# Side-chain swaps in an antibody against a Bacillota diguanylate cyclase and metal dependent phosphohydrolase

Target sequence: MLLVNLYNVAKCVLAHHEKYDGTGHPLGLKGKEIPVIARIINVADSYDVMTHDRVYKKAIKKDDAIRELKRCSGSQFDPDIVEHFIKHIK

Starting antibody Fv: VH: QVQLQESGGDLVKPGGSLRLSCAASGFTFSSYNMNWVRQAPGKGLEWLSSIYAKLDDTNYADSVKGRFTISRDNAKNSLYLQMNSLRAEDTAVYYCAREIPGGIFSSYFDYWGQGTLVTVSS VL: QSALTQPPSASGSPGQSVTISCTGTSSDVEYMDSVSWYQQHPGKAPKLMIYEVSKRPSGVPDRFSGSKSGNTASLTVSGLQAEDEADYFCSSSLFAYPQVFGGGTKLTVL

This is the structural model for those sequences.
Amino acid sequence: MLLVNLYNVAKCVLAHHEKYDGTGHPLGLKGKEIPVIARIINVADSYDVMTHDRVYKKAIKKDDAIRELKRCSGSQFDPDIVEHFIKHIK
Amino acid sequence: QVQLQESGGDLVKPGGSLRLSCAASGFTFSSYNMNWVRQAPGKGLEWLSSIYAKLDDTNYADSVKGRFTISRDNAKNSLYLQMNSLRAEDTAVYYCAREIPGGIFSSYFDYWGQGTLVTVSS
Amino acid sequence: QSALTQPPSASGSPGQSVTISCTGTSSDVEYMDSVSWYQQHPGKAPKLMIYEVSKRPSGVPDRFSGSKSGNTASLTVSGLQAEDEADYFCSSSLFAYPQVFGGGTKLTVL
Repeated sequence: MLLVNLYNVAKCVLAHHEKYDGTGHPLGLKGKEIPVIARIINVADSYDVMTHDRVYKKAIKKDDAIRELKRCSGSQFDPDIVEHFIKHIK
Repeated sequence: QVQLQESGGDLVKPGGSLRLSCAASGFTFSSYNMNWVRQAPGKGLEWLSSIYAKLDDTNYADSVKGRFTISRDNAKNSLYLQMNSLRAEDTAVYYCAREIPGGIFSSYFDYWGQGTLVTVSS
Repeated sequence: QSALTQPPSASGSPGQSVTISCTGTSSDVEYMDSVSWYQQHPGKAPKLMIYEVSKRPSGVPDRFSGSKSGNTASLTVSGLQAEDEADYFCSSSLFAYPQVFGGGTKLTVL
């Protein structure tokens, strides 16, 4: 039970650099092969990075961040997850 | 072979309108973000507009926002640029380009058409 | 008035190397990680030579290479050939977007 949960967490950590179109790494997973939690983290983390101030980087407006998520849908992001995410952050 | 072919460039008077077309072949057009870029004679490249493949949205440079409208017809493998309220400074060669998103704040244009000339003169 | 600054010209002799710079004006050096380079011969469409700083599309010779340091990206053309004479534009997605092109560098092969 605990080892299975740790294995699932480890899979999501390994998969968070995978891109929905299969051009990511380390495994080159494509589409729904990427764990759903990793696909969600990919969208949510990208939005957070864009919309919060960081050292040497100003946050961009919510509408501009949403447009950028849409531009990268089908390539970096799962389009269905982007669509649901956008509805939840209104 | 990826091919892009622009058409519809013409001589128009200031205040006029013109519609450009870009015919695509050799790839799944509906899967790619598409863009218009222009180049005034003897000048550099200026990005104008994007239209996205998967979720409906568009983006425009400030210089053309409100005057130009990008659209696509995936059944006809065609990209369009409707240009209204044309000005002398809109005189340029207009290119369509296929976008590859490289991630957040990363993209590049891997294939370009040959361009179509728009001249705006009295 | 570009957010990406290139020298207006560069030159080299056949067989030599030349480097063209592209400097961003923003303090956010991470957006220079998206720099691409386009070659344009007179009367022709631009052609992608380098993307994501240093990656080459299929069919582009390995004598074209790219790099960056801080907010300056560089295109290096080694083994110069006559057909390398062209205009070269860098491009990046800037923080406030849209896509932005540098002013271009005319490369002359002497």

The target was a diguanylate cyclase and metal dependent phosphohydrolase from Bacillota, possibly just one domain of it. Residues are numbered sequentially along each chain, not by an antibody scheme. Antibody residues are labelled heavy or light, and all others belong to the target. Every structure and binding effect here was computed, and however plausible, none was measured.

The site combined helices and loops. A helical stretch presented the basic residues R67, K70 and R71 along with the acidic E68. After it came a loop from S73 to F77, then P79, V82 and E83 on another helix. M50 and I60 offered nonpolar surface, and a loop carried R54, Y56 and K57.

At the start, CDR-H2 lay against R67, K70 and R71. In CDR-H3, heavy I104 and F105 met the surface around M50, while heavy E99 formed a salt bridge with R71. The light chain reached K57 and I60. Each variant was made from, and compared with, the best design so far, called the template.

## Heavy S107->D

The swap heavy S107->D gave a large predicted loss. This CDR-H3 serine had only grazed R71, and the variant could not be placed reliably on the target. An acid near an arginine may look attractive, but a carboxylate must shed water and find the right geometry to pair. Heavy E99 already paired with R71, so a second acid may have been poorly accommodated.

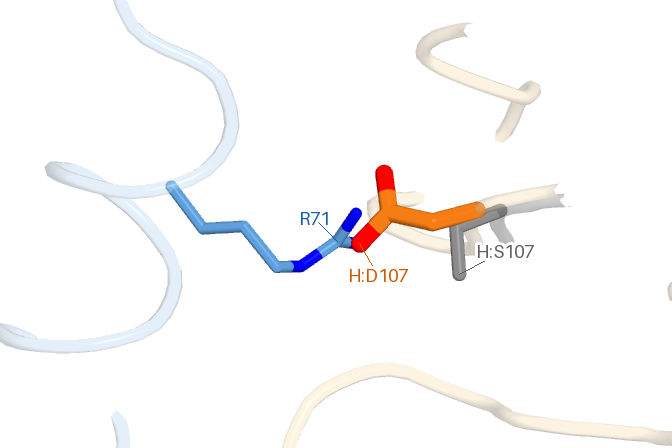
Heavy S107->D near target R71, laid onto the template's pose, with the old side chain gray, the new one orange and target residues blue. Throughout, dashed lines are the polar contacts of just the one model drawn; a bond that most other predictions lack is treated as absent in the text.

## Heavy F105->D

Heavy F105->D was expected to hurt badly. The phenylalanine had rested against M50, K57, I60 and E68, with a backbone hydrogen bond to E68. With aspartate, no dependable binding arrangement emerged. The likely cost was twofold: a broad ring no longer covered the nonpolar surface, and a negative charge was brought toward E68.

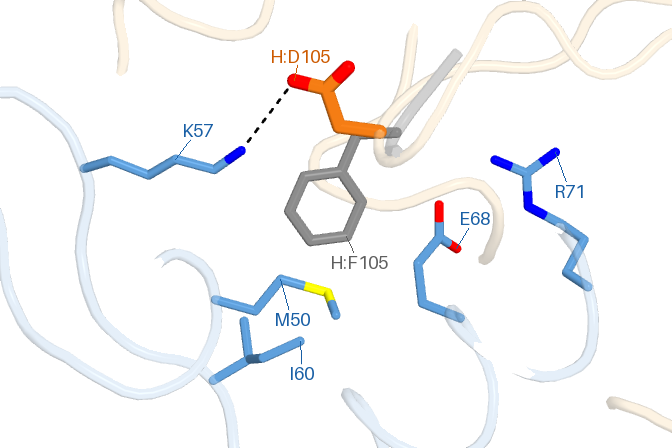
Heavy F105->D with target M50, K57, I60, E68 and R71.

## Heavy D57->G/N59->S/S107->D

The combination heavy D57->G/N59->S/S107->D was predicted to bind far worse. In the template, heavy D57 lay against K70 and formed a salt bridge with it, and heavy N59 leaned on R67. The variant's position on the target was uncertain. Since heavy S107->D had been very damaging alone, this result said little about the two CDR-H2 swaps.

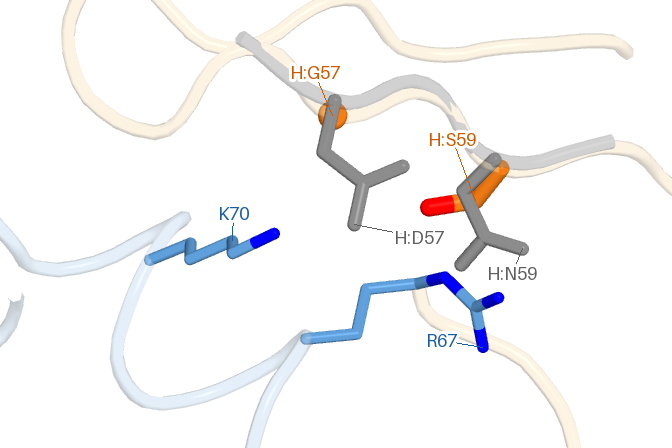
Heavy D57->G/N59->S with target R67 and K70, laid onto the template's pose.

## Heavy L55->R/G102->L and light E30->P

For heavy L55->R/G102->L with light E30->P, the predicted effect was strongly negative. Heavy L55 had fitted against K70, S73 and V82, heavy G102 had hydrogen-bonded to K19 through its backbone, and light E30 had brushed K57. The model gave no trustworthy complex for the variant. Arginine beside K70 could have been repelled, and proline could have reshaped CDR-L1, but no one swap could be blamed.

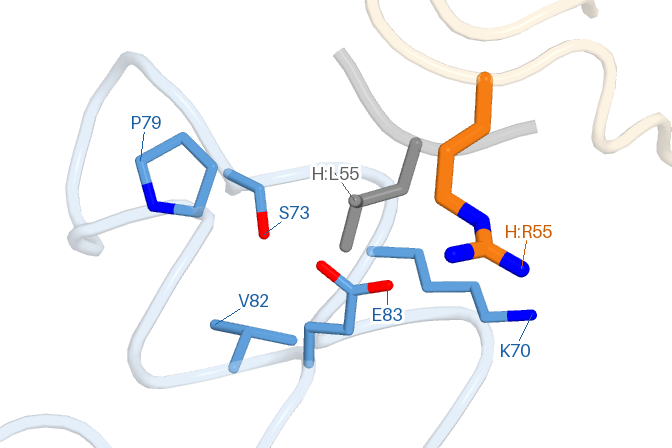
Heavy L55->R with target K70, S73, P79, V82 and E83, laid onto the template's pose.

## Heavy G102->R

Heavy G102->R was expected to help. The backbone hydrogen bond to K19 survived, and the only new feature was a positive charge close to that same lysine, which would normally be unfavorable. The contacts therefore did not explain the gain. This variant became the template.

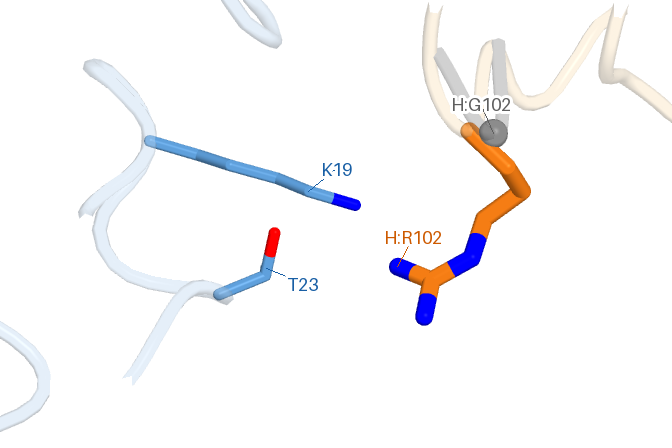
Heavy G102->R with target K19 and T23.

## Heavy Y52->T/P101->L and light S27->T

A large predicted loss followed heavy Y52->T/P101->L with light S27->T. Heavy Y52 had spread across R67, K70 and R71, heavy P101 had touched S75, and light S27 had no lasting contact. The variant could not be positioned with confidence. Threonine cannot cover long basic side chains as a ring can, and removing proline may have loosened CDR-H3, though these effects were not separated.

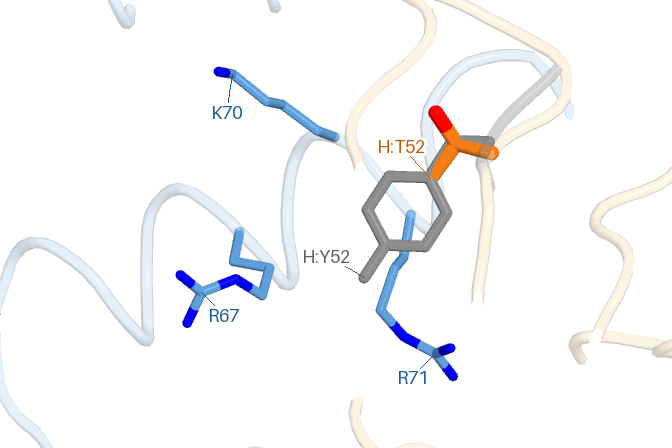
Heavy Y52->T with target R67, K70 and R71.

## Light S93->F

With light S93->F, the antibody was predicted to bind better. The CDR-L3 serine had made no consistent contact, whereas phenylalanine reached E68 and R71. Charged residues still offer useful packing surface: glutamate and arginine have nonpolar stems, and arginine's flat end can lie against a ring. The larger side chain probably filled unused space, and it was kept in the template alongside heavy R102.

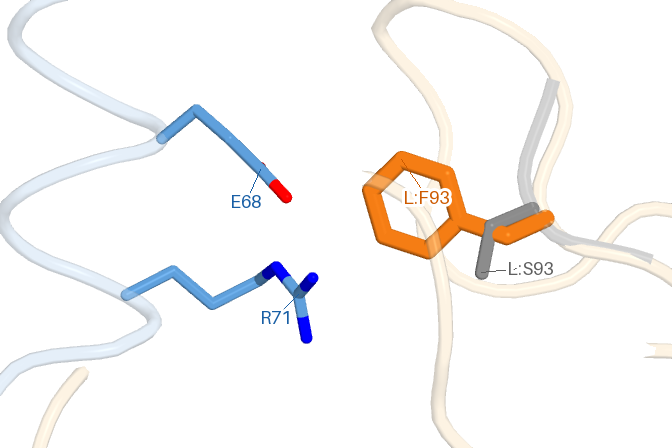
Light S93->F with target E68 and R71.

## Heavy L55->K

The predicted effect of heavy L55->K was sharply negative. Lysine gained a salt bridge with E83 but gave up leucine's packing against K70, S73 and V82. Its neighbors suffered too: heavy K54 left P79, and heavy T58 lost its backbone hydrogen bond to R67. The new ion pair apparently could not repay a poorer fit along CDR-H2.

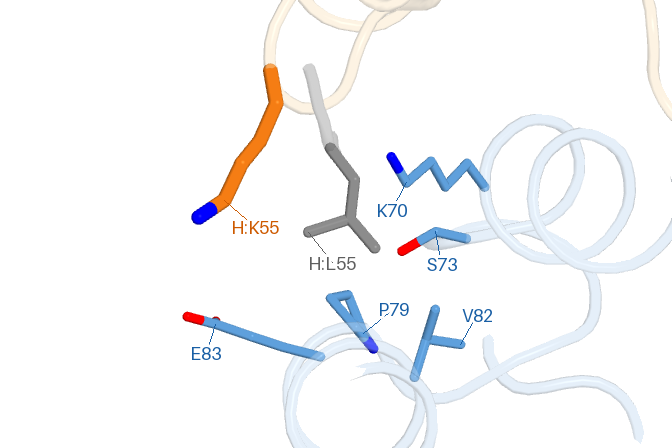
Heavy L55->K with target K70, S73, P79, V82 and E83.

## Heavy D57->S and light E30->G/F93->S

Together, heavy D57->S and light E30->G/F93->S were expected to hurt considerably. Heavy S57 still touched K70, but with a hydrogen bond in place of the salt bridge. Light G30 lost the salt bridge that glutamate made with K57 in this template, and light S93 gave up the ring's contacts with E68 and R71.

The antibody also shifted on the target, losing the backbone hydrogen bonds from heavy T58 to R67 and from heavy S106 to R71. Undoing the earlier gain at light 93 probably contributed, but each swap's share was unknown.

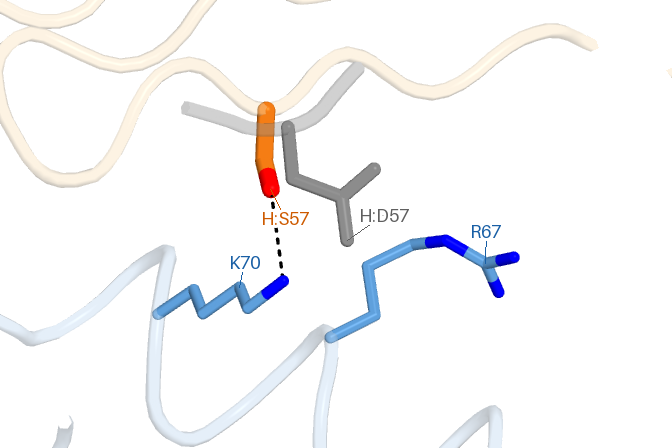
Heavy D57->S with target R67 and K70.

## Heavy L55->V

Heavy L55->V produced a predicted loss. Valine stayed against K70 but no longer reached S73 or V82. Although nonpolar like leucine, it is shorter and branches closer to the backbone. Read with the lysine variant, this suggested that the position needed both nonpolar character and sufficient reach.

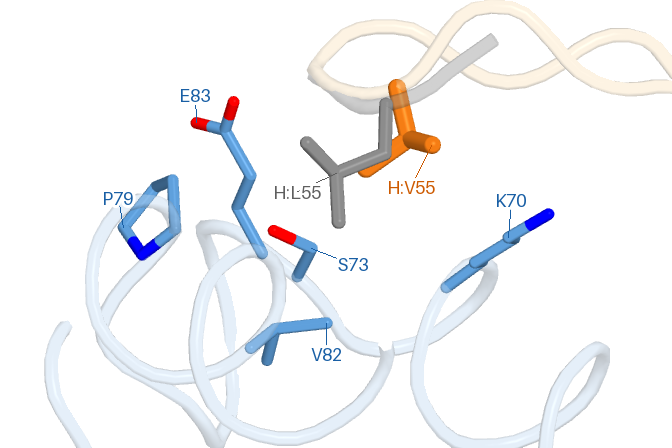
Heavy L55->V with target K70, S73, P79, V82 and E83.

## Heavy K54->Y and light V29->P/A96->L

Heavy K54->Y with light V29->P/A96->L brought a predicted gain. Heavy Y54 kept the lysine's contacts with S73 and P79 and added G74. Light P29 settled against Y56, and light L96 against I60 and D64, where neither earlier residue had made steady contact. Light D28 also gained packing with Y56 and K57, while heavy L55 lost touch with S73.

Rings suit the flat surfaces of glycine and proline, proline fits well against tyrosine, and leucine complements isoleucine. The wider contact area plausibly explained the gain, though no single swap could take the credit. All three entered the template.

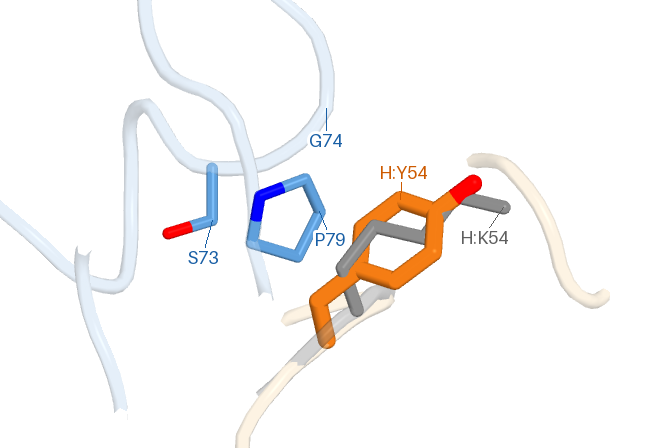
Heavy K54->Y with target S73, G74 and P79.

## Heavy Y52->K

The heavy Y52->K variant was predicted to bind much worse. Tyrosine had lain across R67, K70 and R71, and with lysine no reliable complex was found. The swap removed a ring and put a positive charge among basic residues. Repulsion may have contributed, but lost aromatic packing was the explanation that also fitted the earlier variant containing neutral threonine here.

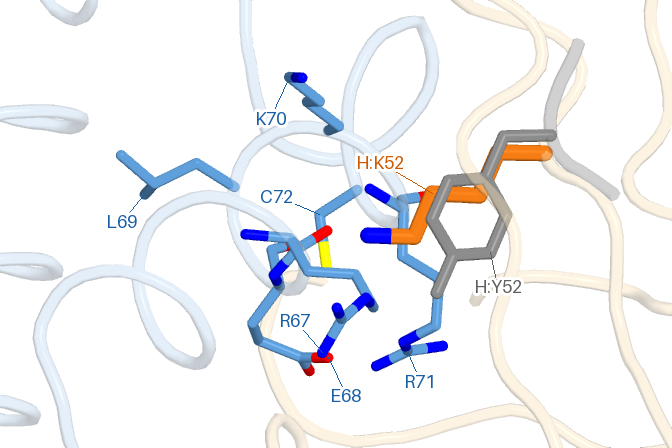
Heavy Y52->K with target R67 through C72, laid onto the template's pose.

## Heavy D57->N

Heavy D57->N was expected to hurt. Asparagine remained against K70, but the salt bridge disappeared. Because the two side chains are nearly the same shape, this was a fairly clean test of charge. It suggested that the acid itself mattered, consistent with the losses of the combined variants carrying glycine or serine here.

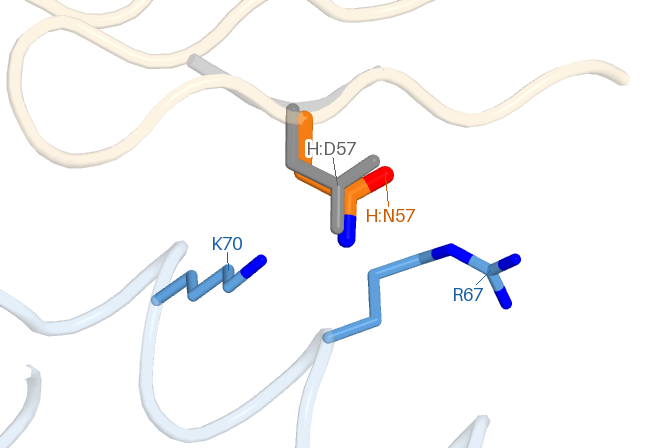
Heavy D57->N with target R67 and K70.

## Heavy Y54->L and light S27->P/P29->A

For heavy Y54->L with light S27->P/P29->A, the predicted effect was negative. Leucine only skimmed S73, G74 and P79, which tyrosine had covered. Light P27 lost serine's faint contact with Y56, light A29 lost proline's packing there, and light D28 no longer rested against Y56 and K57. Contact thinned on both chains, so the loss could not be assigned to either one.

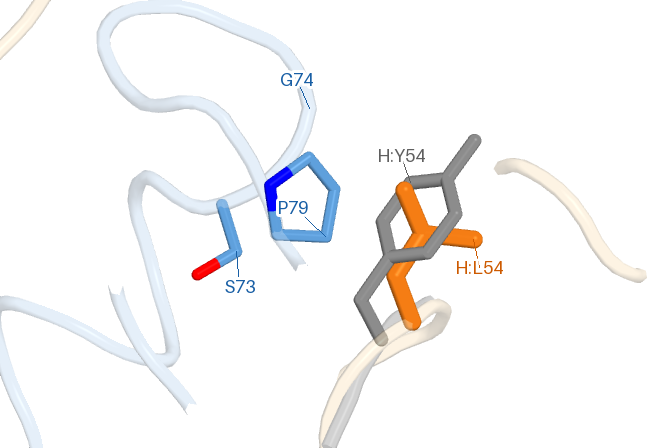
Heavy Y54->L with target S73, G74 and P79.

## Heavy S106->N and light D28->L/L96->F

Heavy S106->N with light D28->L/L96->F led to a steep predicted loss. Heavy N106 lost the backbone hydrogen bond to R71 and scarcely met that residue, although heavy S107 gained a hydrogen bond to it. Light L28 gave up aspartate's packing with Y56 and K57 and its salt bridge with K57. Nearby, light P29 left Y56, and light E30 lost the salt bridge it now made with R54.

Light F96 touched I60 and D64 just as leucine had. The contacts thus pointed toward the CDR-L1 and CDR-H3 changes, without clearing the phenylalanine.

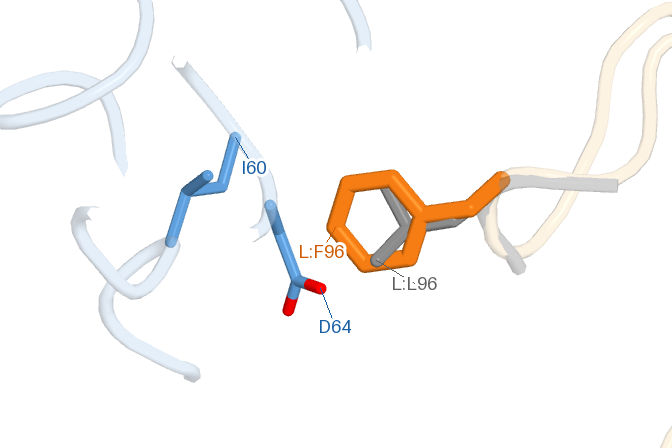
Light L96->F with target I60 and D64.

## Light F93->Y

Light F93->Y left predicted binding essentially unchanged. Tyrosine kept the ring against E68 and R71 and added a hydrogen bond to E68. That bond may only have replaced bonds to water, leaving the ring as the useful feature. The template kept phenylalanine.

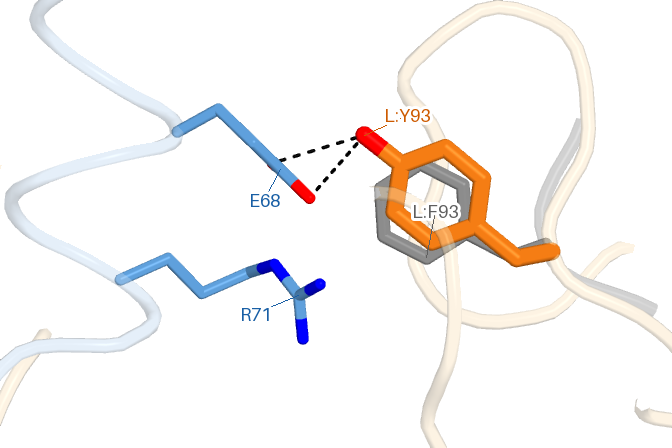
Light F93->Y with target E68 and R71.

## The final design

The best design carried heavy K54->Y/G102->R and light V29->P/S93->F/A96->L. It was predicted to bind far better than the starting antibody, and its interface was modelled with confidence.

Final sequence: VH: QVQLQESGGDLVKPGGSLRLSCAASGFTFSSYNMNWVRQAPGKGLEWLSSIYAYLDDTNYADSVKGRFTISRDNAKNSLYLQMNSLRAEDTAVYYCAREIPRGIFSSYFDYWGQGTLVTVSS VL: QSALTQPPSASGSPGQSVTISCTGTSSDPEYMDSVSWYQQHPGKAPKLMIYEVSKRPSGVPDRFSGSKSGNTASLTVSGLQAEDEADYFCSSFLFLYPQVFGGGTKLTVL

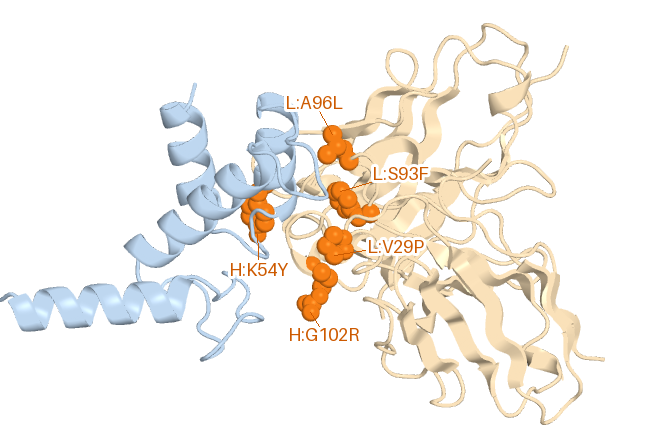
The whole final complex, with the target pale blue, the antibody pale orange and the side chains that differ from the start as orange spheres.

## What the predictions favor at this site

The predictions favored rings against the target's long charged side chains: tyrosine at heavy 52 across R67, K70 and R71, and phenylalanine or tyrosine at light 93 against E68 and R71. They also favored phenylalanine at heavy 105 over M50 and I60, leucine at heavy 55 reaching V82, and aspartate at heavy 57 paired with K70. Heavy E99, heavy I104 and the hydrogen bonds around R71 persisted from start to finish, though none was tested alone.

Heavy Y54 by G74 and P79, light P29 on Y56 and light L96 by I60 were favored as a group, with light D28 and E30 supplying acids for K57 and R54. Arginine was preferred to glycine at heavy 102, for reasons that remained unclear.

The swaps to avoid were aspartate at heavy 105 or 107, lysine at heavy 52 or 55, a shorter side chain at heavy 55, and removal of the charge at heavy 57. Overall, the predictions favored extending close packing while preserving existing salt bridges, and an added polar bond was not enough in itself.